# Designing a minibinder for muconolactone Delta-isomerase

The target is muconolactone Delta-isomerase from Actinomycetota: MPEYLVRIALKRPDTIDDRTWAAVLDAERAVGLDYRRRGAIQRIWRVPGTTSNVGIWSAPDVSELDQLLAGLPAFRYLTIKVEALARHYLEADQ

The starting binder is: SAYIDRESYRLGRRLARTADSSMRLAGFTYEGGRRRLTLAVVERPEPDGEVAVGRFTVPVPEDERLSDVARRYEALSPDEREAAIAEAFAAQ

Computed backbone of the complex, before any changes:
Amino acid sequence: MPEYLVRIALKRPDTIDDRTWAAVLDAERAVGLDYRRRGAIQRIWRVPGTTSNVGIWSAPDVSELDQLLAGLPAFRYLTIKVEALARHYLEADQ
Amino acid sequence: SAYIDRESYRLGRRLARTADSSMRLAGFTYEGGRRRLTLAVVERPEPDGEVAVGRFTVPVPEDERLSDVARRYEALSPDEREAAIAEAFAAQ
């Protein structure tokens, strides 16, 4: 199944109250765990000293990946960059 | 930035006219409520080896799927590729 390098930055809007923001983050965590369980997120890392993450995502095609990303509860507060990945010759073992 | 860079655009336009080049999906971005598709012009110096020689981004219409837009660009003729790259550069 195709894999993608996904970089996500999260920004809290100035106008959102703490309770609403906490609910967004809680919902985001729940969906993120579900995506981990389903294998849509293969690996994910926090970028040190930031609210950003980098992950390897798996989806049948780019439109399915777009739907997964758009399904994140915090989607409207995200900046997302996706790179398509191809197998590198160093991954081909004897 | 919306730009890959000007050198990539210029080189991609030049190579887009060759029969040995192709266009393929490189990625996409979501920023400020906008989706942009990243495409690469590649040459095939070897059967399994491709070298990206230019990259550019195009807006994705809100009512279209990324895969459908990508497929349309990947199917472009050499002349259509050159025109698409020029249009993307002018829109920056």

All structures and binding effects described here are predicted by computation, and none has been measured in a laboratory.

## The first strand and its neighbours

Problem: The binder's Ala26, on its first strand, shares a backbone hydrogen bond with the target's Ala84. What happens with lysine in place of Ala26?

Solution: By the model, binding is about as likely as before, so the starting binder remains the working design. Lysine keeps the hydrogen bond and adds no contact, which suggests that the backbone does the work here.

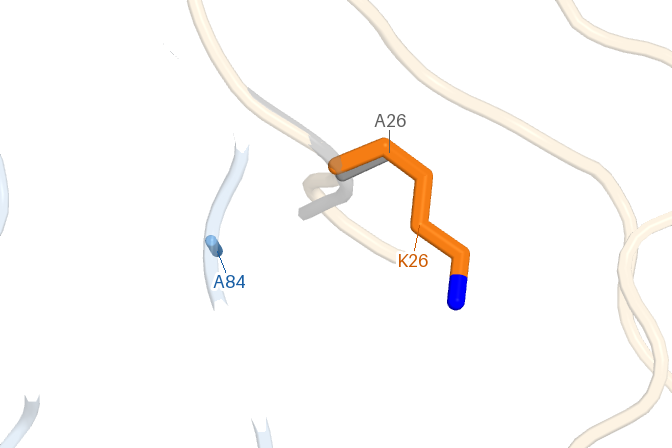
Lysine in place of Ala26 near the target's Ala84, with the old side chain gray, the new one orange and target residues blue. In every panel, a dashed line is a polar contact in that particular model; the text follows the consensus of the predictions, so the two can differ.

Problem: The binder's Phe28 nestles against the target's Val62, Leu65, Asp66, Leu69 and Val82. Its Arg65 and Leu66 meet the target's helix, the former at Ser63 and the latter at Val62, Ser63 and Asp66. What follows from tyrosine in place of Phe28, tryptophan in place of Arg65 and alanine in place of Leu66?

Solution: The model rates this mutant less likely to bind. Tyr28 hydrogen-bonds to the target's Asp66 but gives up Val62, Leu65 and Leu69, while Trp65 and Ala66 only graze the surface. Lost hydrophobic packing is the likely cost, though no single substitution can be blamed.

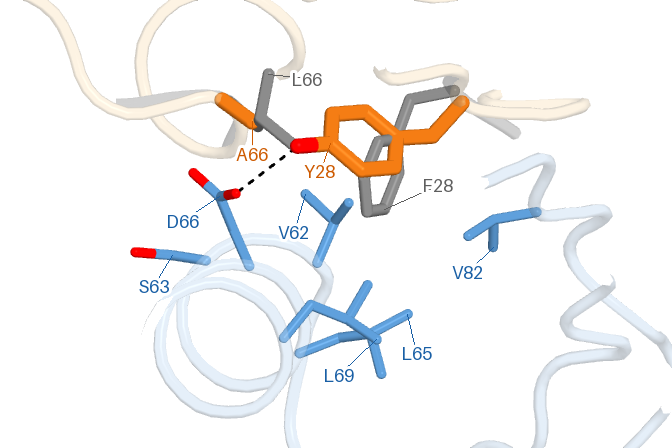
Tyrosine in place of Phe28 and alanine in place of Leu66, by the target's Val62, Asp66, Leu69 and Val82.

Problem: The binder's Tyr30 rests on the target's Phe75 and pairs its backbone with Ile80. How does arginine in place of Tyr30 fare?

Solution: It is more likely to bind, by the model, and becomes the working design. Arg30 keeps those contacts and adds a salt bridge to the target's Asp66. Its long side chain appears to suit a site with an aromatic ring and an acid both within reach.

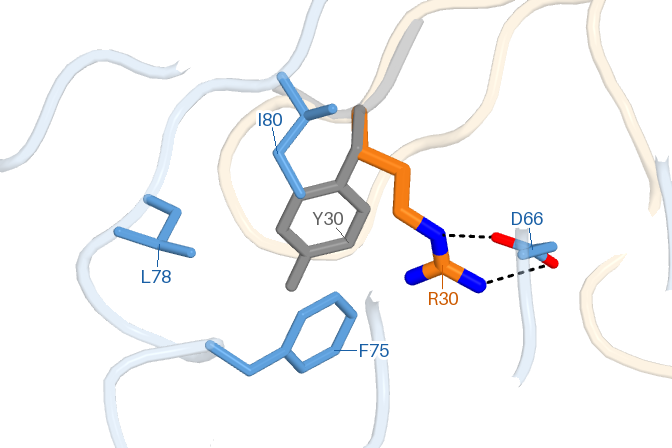
Arginine in place of Tyr30, with the target's Asp66, Phe75 and Ile80.

Problem: The binder's Arg30 and Arg35 form salt bridges with the target's Asp66, and its Ser67 hydrogen-bonds to the target's Ser63. What about serine in place of Arg30, histidine in place of Arg35 and tryptophan in place of Ser67?

Solution: Binding becomes far less likely in the model. Ser30 retains only its backbone bond, and His35 meets Asp66 through a hydrogen bond and packing. Trp67 lies against the target's Asp61 and Val62, but hydrogen bonding to Ser63 thins. Losing the salt bridges plausibly contributes.

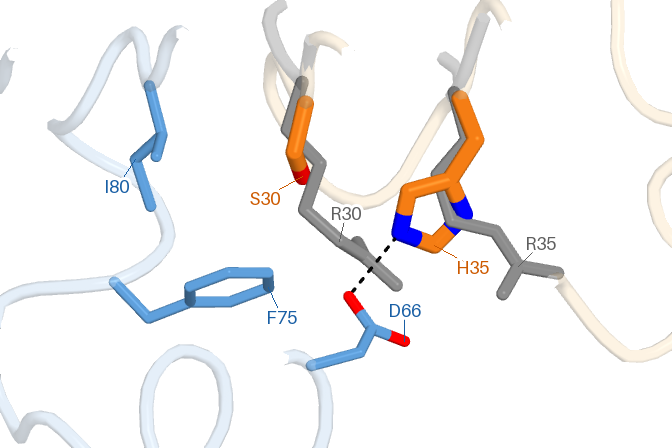
Serine in place of Arg30 and histidine in place of Arg35, with the target's Asp66, Phe75 and Ile80.

## The loops and second helix

Problem: The binder's Arg65 leans on the target's Ser63, while its Gly54 and Ala70 make no lasting contact. What comes of alanine in place of Gly54, proline in place of Arg65 and valine in place of Ala70?

Solution: The model finds this mutant more likely to bind, and all three substitutions carry forward. Pro65 only brushes the target's Ser63, and Val70 its Val62, so contacts explain little. Proline and the removal of a glycine may stiffen the binder.

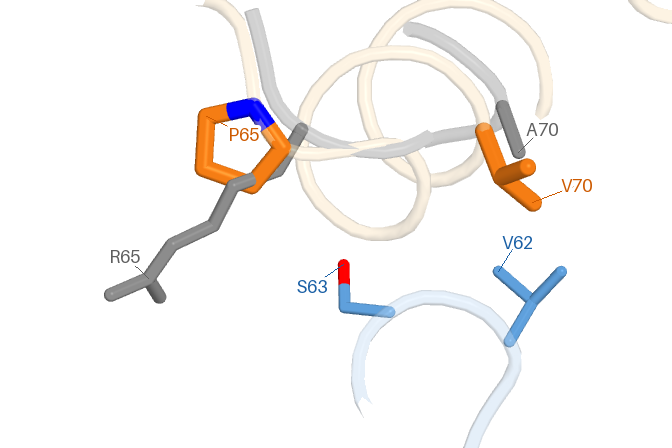
Proline in place of Arg65 and valine in place of Ala70, near the target's Val62 and Ser63.

Problem: The binder's Pro47 sits in a loop with no stable hold on the target. Does valine in place of Pro47 matter?

Solution: The predicted chance of binding hardly moves, and proline stays. Valine also makes no lasting contact, although elsewhere the binder's Glu31 settles against the target's Thr79.

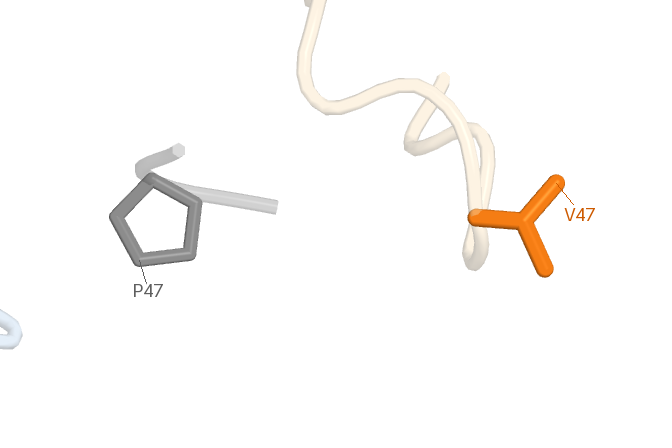
Valine in place of Pro47, with the old binder laid onto the new pose.

## The middle of the first strand

Problem: The binder's Phe28 spans the target's helix, from Val62 to Leu69, and its strand at Val82. What does isoleucine in place of Phe28 do?

Solution: The mutant is far less likely to bind, by the model. Ile28 keeps the target's Val62 and Val82 but misses Leu65, Asp66 and Leu69, and the binder's Thr29 leaves the target's Lys81. Being hydrophobic seems insufficient without the ring's reach.

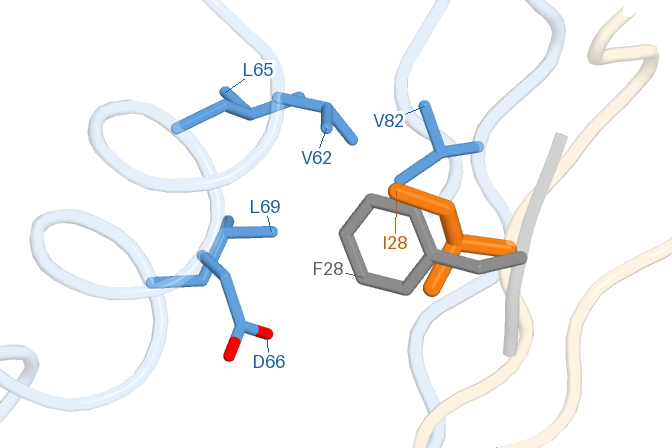
Isoleucine in place of Phe28, among the target's Val62, Leu65, Asp66, Leu69 and Val82.

Problem: The binder's Arg30 engages the target's Asp66, Phe75 and Ile80. How does glutamine in place of Arg30 compare?

Solution: Modelled binding is less likely. Gln30 preserves the Phe75 contact and the backbone bond to Ile80, but a neutral amide cannot form the salt bridge. That points to charge as arginine's advantage.

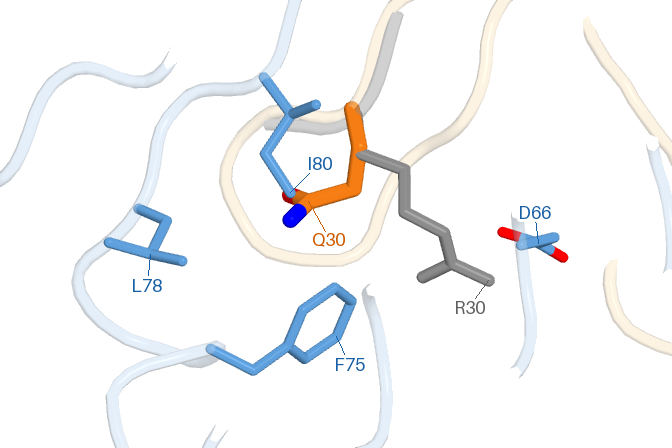
Glutamine in place of Arg30, with the target's Asp66, Phe75 and Ile80.

## Behind the interface

Problem: Neither the binder's Asp63, in a loop, nor its Arg81, in the third helix, steadily touches the target. What happens with serine in place of Asp63 and glutamine in place of Arg81?

Solution: This mutant is more likely to bind, by the model, and takes over as the working design. Neither new residue engages the target, so the contacts leave the gain unexplained.

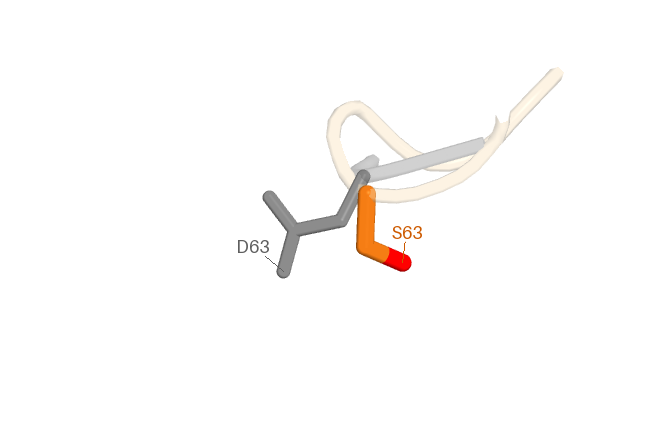
Serine in place of the binder's Asp63.

Problem: The binder's Leu11, in the first helix, and Val41, in the second strand, also lack regular target contacts. What of glutamate in place of Leu11 and proline in place of Val41?

Solution: The model judges binding less likely, with no new contacts. Proline lacks the backbone hydrogen used in strand pairing and may unsettle the fold, but this mutant does not separate the two substitutions.

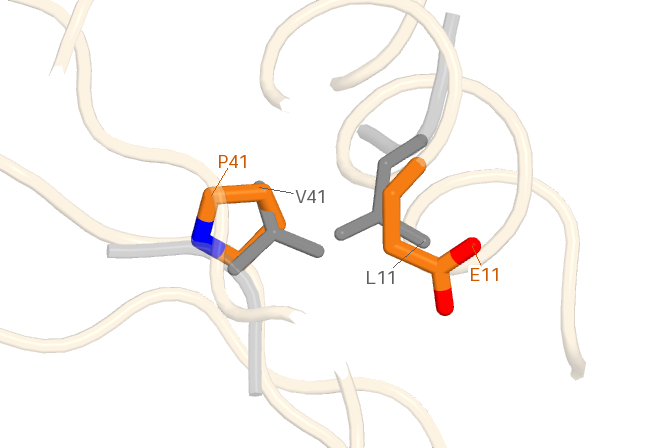
Glutamate in place of the binder's Leu11 and proline in place of its Val41.

## Along the paired strands

Problem: The binder's Ala26 pairs with the target's Ala84, Phe28 covers the hydrophobic patch, and Pro65 skims the target's Ser63. What results from serine in place of Ala26, arginine in place of Phe28 and aspartate in place of Pro65?

Solution: Binding is far less likely, by the model, which finds no reliable placement for the binder. New contacts therefore cannot be read, though burying a charge among hydrophobic residues is a plausible penalty.

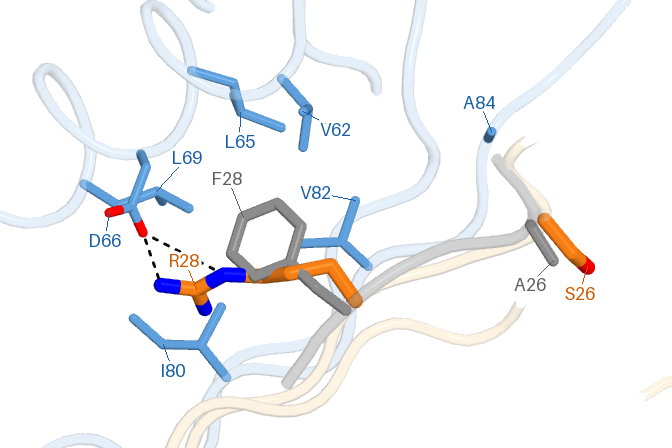
Arginine in place of Phe28 and serine in place of Ala26, with the target's Val62, Leu69, Val82 and Ala84.

Problem: The binder's Leu25 lies against the target's Val62 and Ala84, near Phe28's patch, while Pro65 grazes the target's Ser63. How about glutamate in place of Leu25, valine in place of Phe28 and serine in place of Pro65?

Solution: The model makes this mutant far less likely to bind. Glu25 hydrogen-bonds to the target's Tyr4 and Val62 backbone, but Val28 reaches only Val62 and Val82. Ser65 loses touch, and the binder's second helix sheds hydrogen bonds to the target's Asp61 and Ser63. As with isoleucine, the patch is probably underfilled.

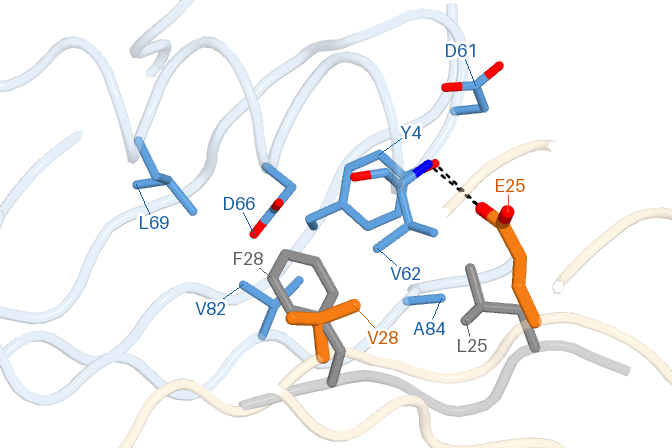
Valine in place of Phe28 and glutamate in place of Leu25, near the target's Tyr4, Val62, Leu69 and Val82.

Problem: The binder's Ser21 lies early in the first strand, without a steady target partner. Does glycine in place of Ser21 change anything?

Solution: Predicted binding is about equally likely, and serine stays. Glycine finds no partner either.

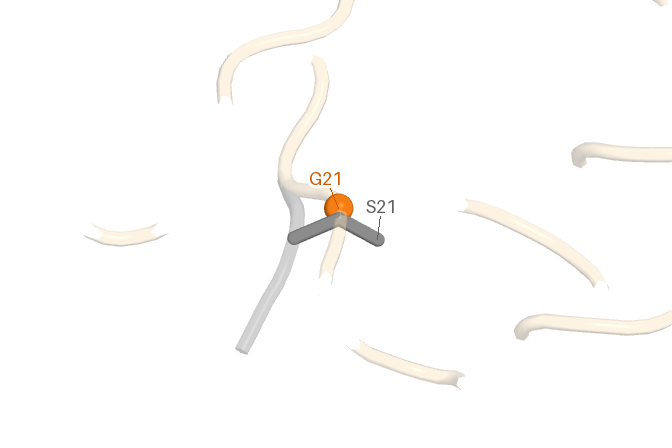
Glycine in place of the binder's Ser21.

Problem: The binder's Ser8 has no lasting contact, its Ala26 bonds to the target's Ala84, and its Pro65 brushes the target's Ser63. What follows from alanine in place of Ser8, proline in place of Ala26 and aspartate in place of Pro65?

Solution: By the model, the mutant is far less likely to bind. Pro26 keeps the backbone bond and Asp65 hydrogen-bonds to Ser63, while the binder's Leu25 slips off Ala84. These small shifts hardly explain the drop. Proline may strain the strand, or aspartate may sit poorly near the target's acidic helix.

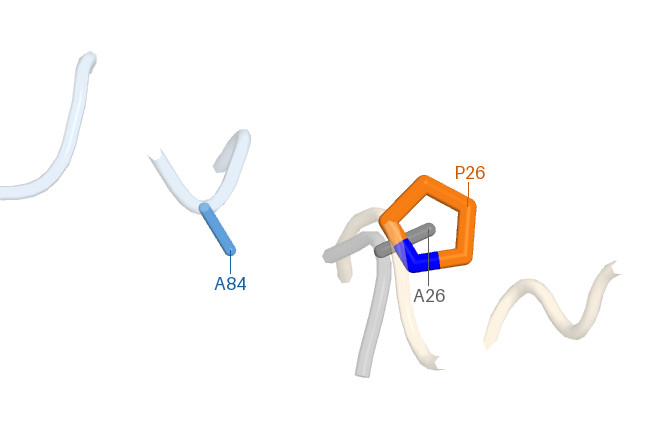
Proline in place of Ala26, beside the target's Ala84.

Problem: The binder's Gly27 lightly touches the target's Val82, Glu83 and Ala84, while its Arg55 and Ala75 have no consistent contact. What happens with serine in place of Gly27, tyrosine in place of Arg55 and glutamate in place of Ala75?

Solution: The computed likelihood of binding falls sharply, and no trustworthy arrangement of the complex emerges. A side chain at position 27 might crowd the paired strands, but the other substitutions could also be responsible.

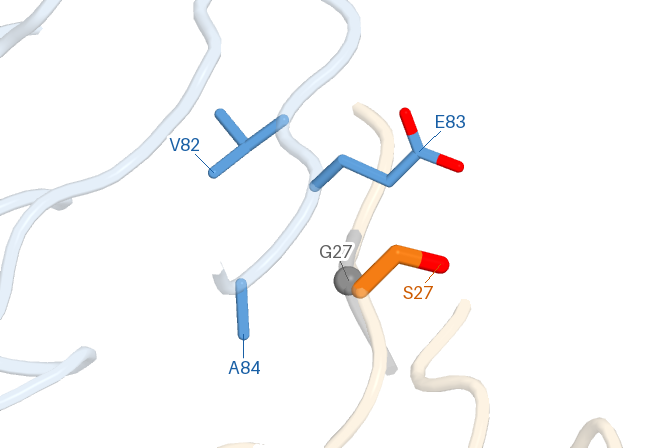
Serine in place of Gly27, with the target's Val82, Glu83 and Ala84.

## Charges in and around the interface

Problem: The binder's Leu11, Arg34 and Pro47 make no sustained target contact. What does glutamate in place of each do?

Solution: The result is more likely to bind, by the model, and becomes the working design. None of the glutamates engages the target, and Phe28 even loses the target's Leu65, so contacts do not explain the gain. Glu11 is tolerated here, which casts suspicion on Pro41 in the earlier mutant.

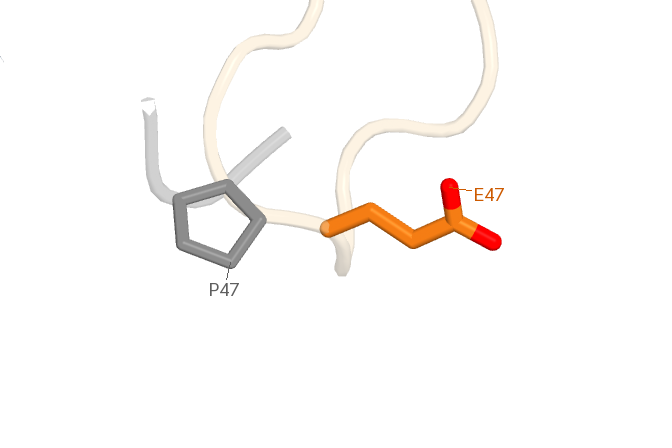
Glutamate in place of Pro47, with the old binder laid onto the new pose.

Problem: The binder's Arg30 bridges to the target's Asp66 and lies along Phe75 and Ile80. What does glutamate in place of Arg30 do?

Solution: It leaves the binder far less likely to bind, by the model. Glu30 keeps Phe75 and the backbone bond, but the salt bridge disappears. Phe28 regains the target's Leu65, while the binder's Ser67 loses its bond to the target's Asp61. Repulsion from Asp66 would explain why an acid costs more than glutamine.

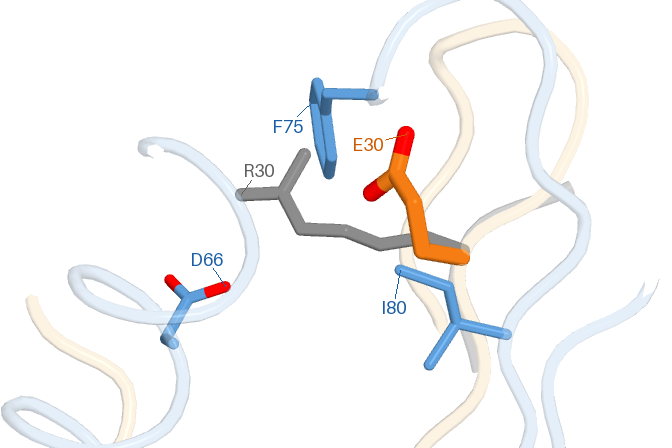
Glutamate in place of Arg30, with the target's Asp66, Phe75 and Ile80.

## The whole interface

The best design overall is: SAYIDRESYREGRRLARTADSSMRLAGFTREGGERRLTLAVVERPEEDGEVAVARFTVPVPESEPLSDVVRRYEALSPDEQEAAIAEAFAAQ

It carries Glu11, Arg30, Glu34, Glu47, Ala54, Ser63, Pro65, Val70 and Gln81. By the model, it is far more likely to bind than the starting binder, and its interface is predicted with confidence.

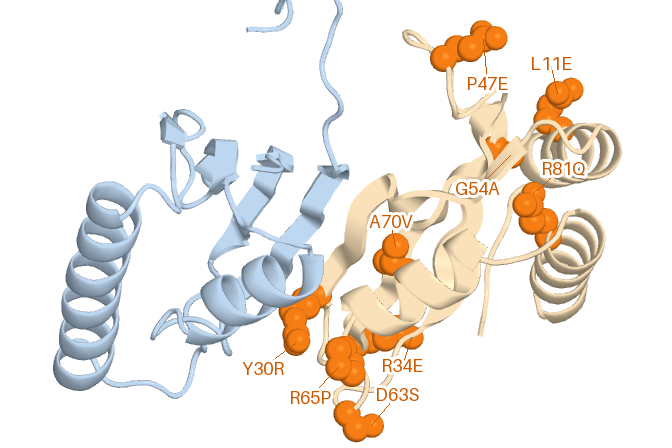
The final complex, with the target pale blue, the binder pale orange and substituted side chains as orange spheres.

The predictions favor a binder strand whose backbone, at positions 26, 28 and 30, pairs with the target's Ala84, Val82 and Ile80. They favor phenylalanine at 28, reaching the target's Val62, Leu69 and Val82, and arginine at 30, lying on Phe75 while pairing with Asp66.

Supporting contacts, not tested singly, include the binder's Leu25 and Leu66 on the target's Val62, and its Ser67 hydrogen-bonded to the target's Asp61 and Ser63. The binder's Arg35 and Arg55 form salt bridges with the target's Asp66 and Glu83, respectively.

The predictions disfavor smaller or more polar residues at 28 and neutral or, especially, acidic ones at 30. More tentatively, since the evidence comes from combined substitutions, they favor keeping Gly27, avoiding aspartate at 65 and keeping new prolines out of the binder's strands.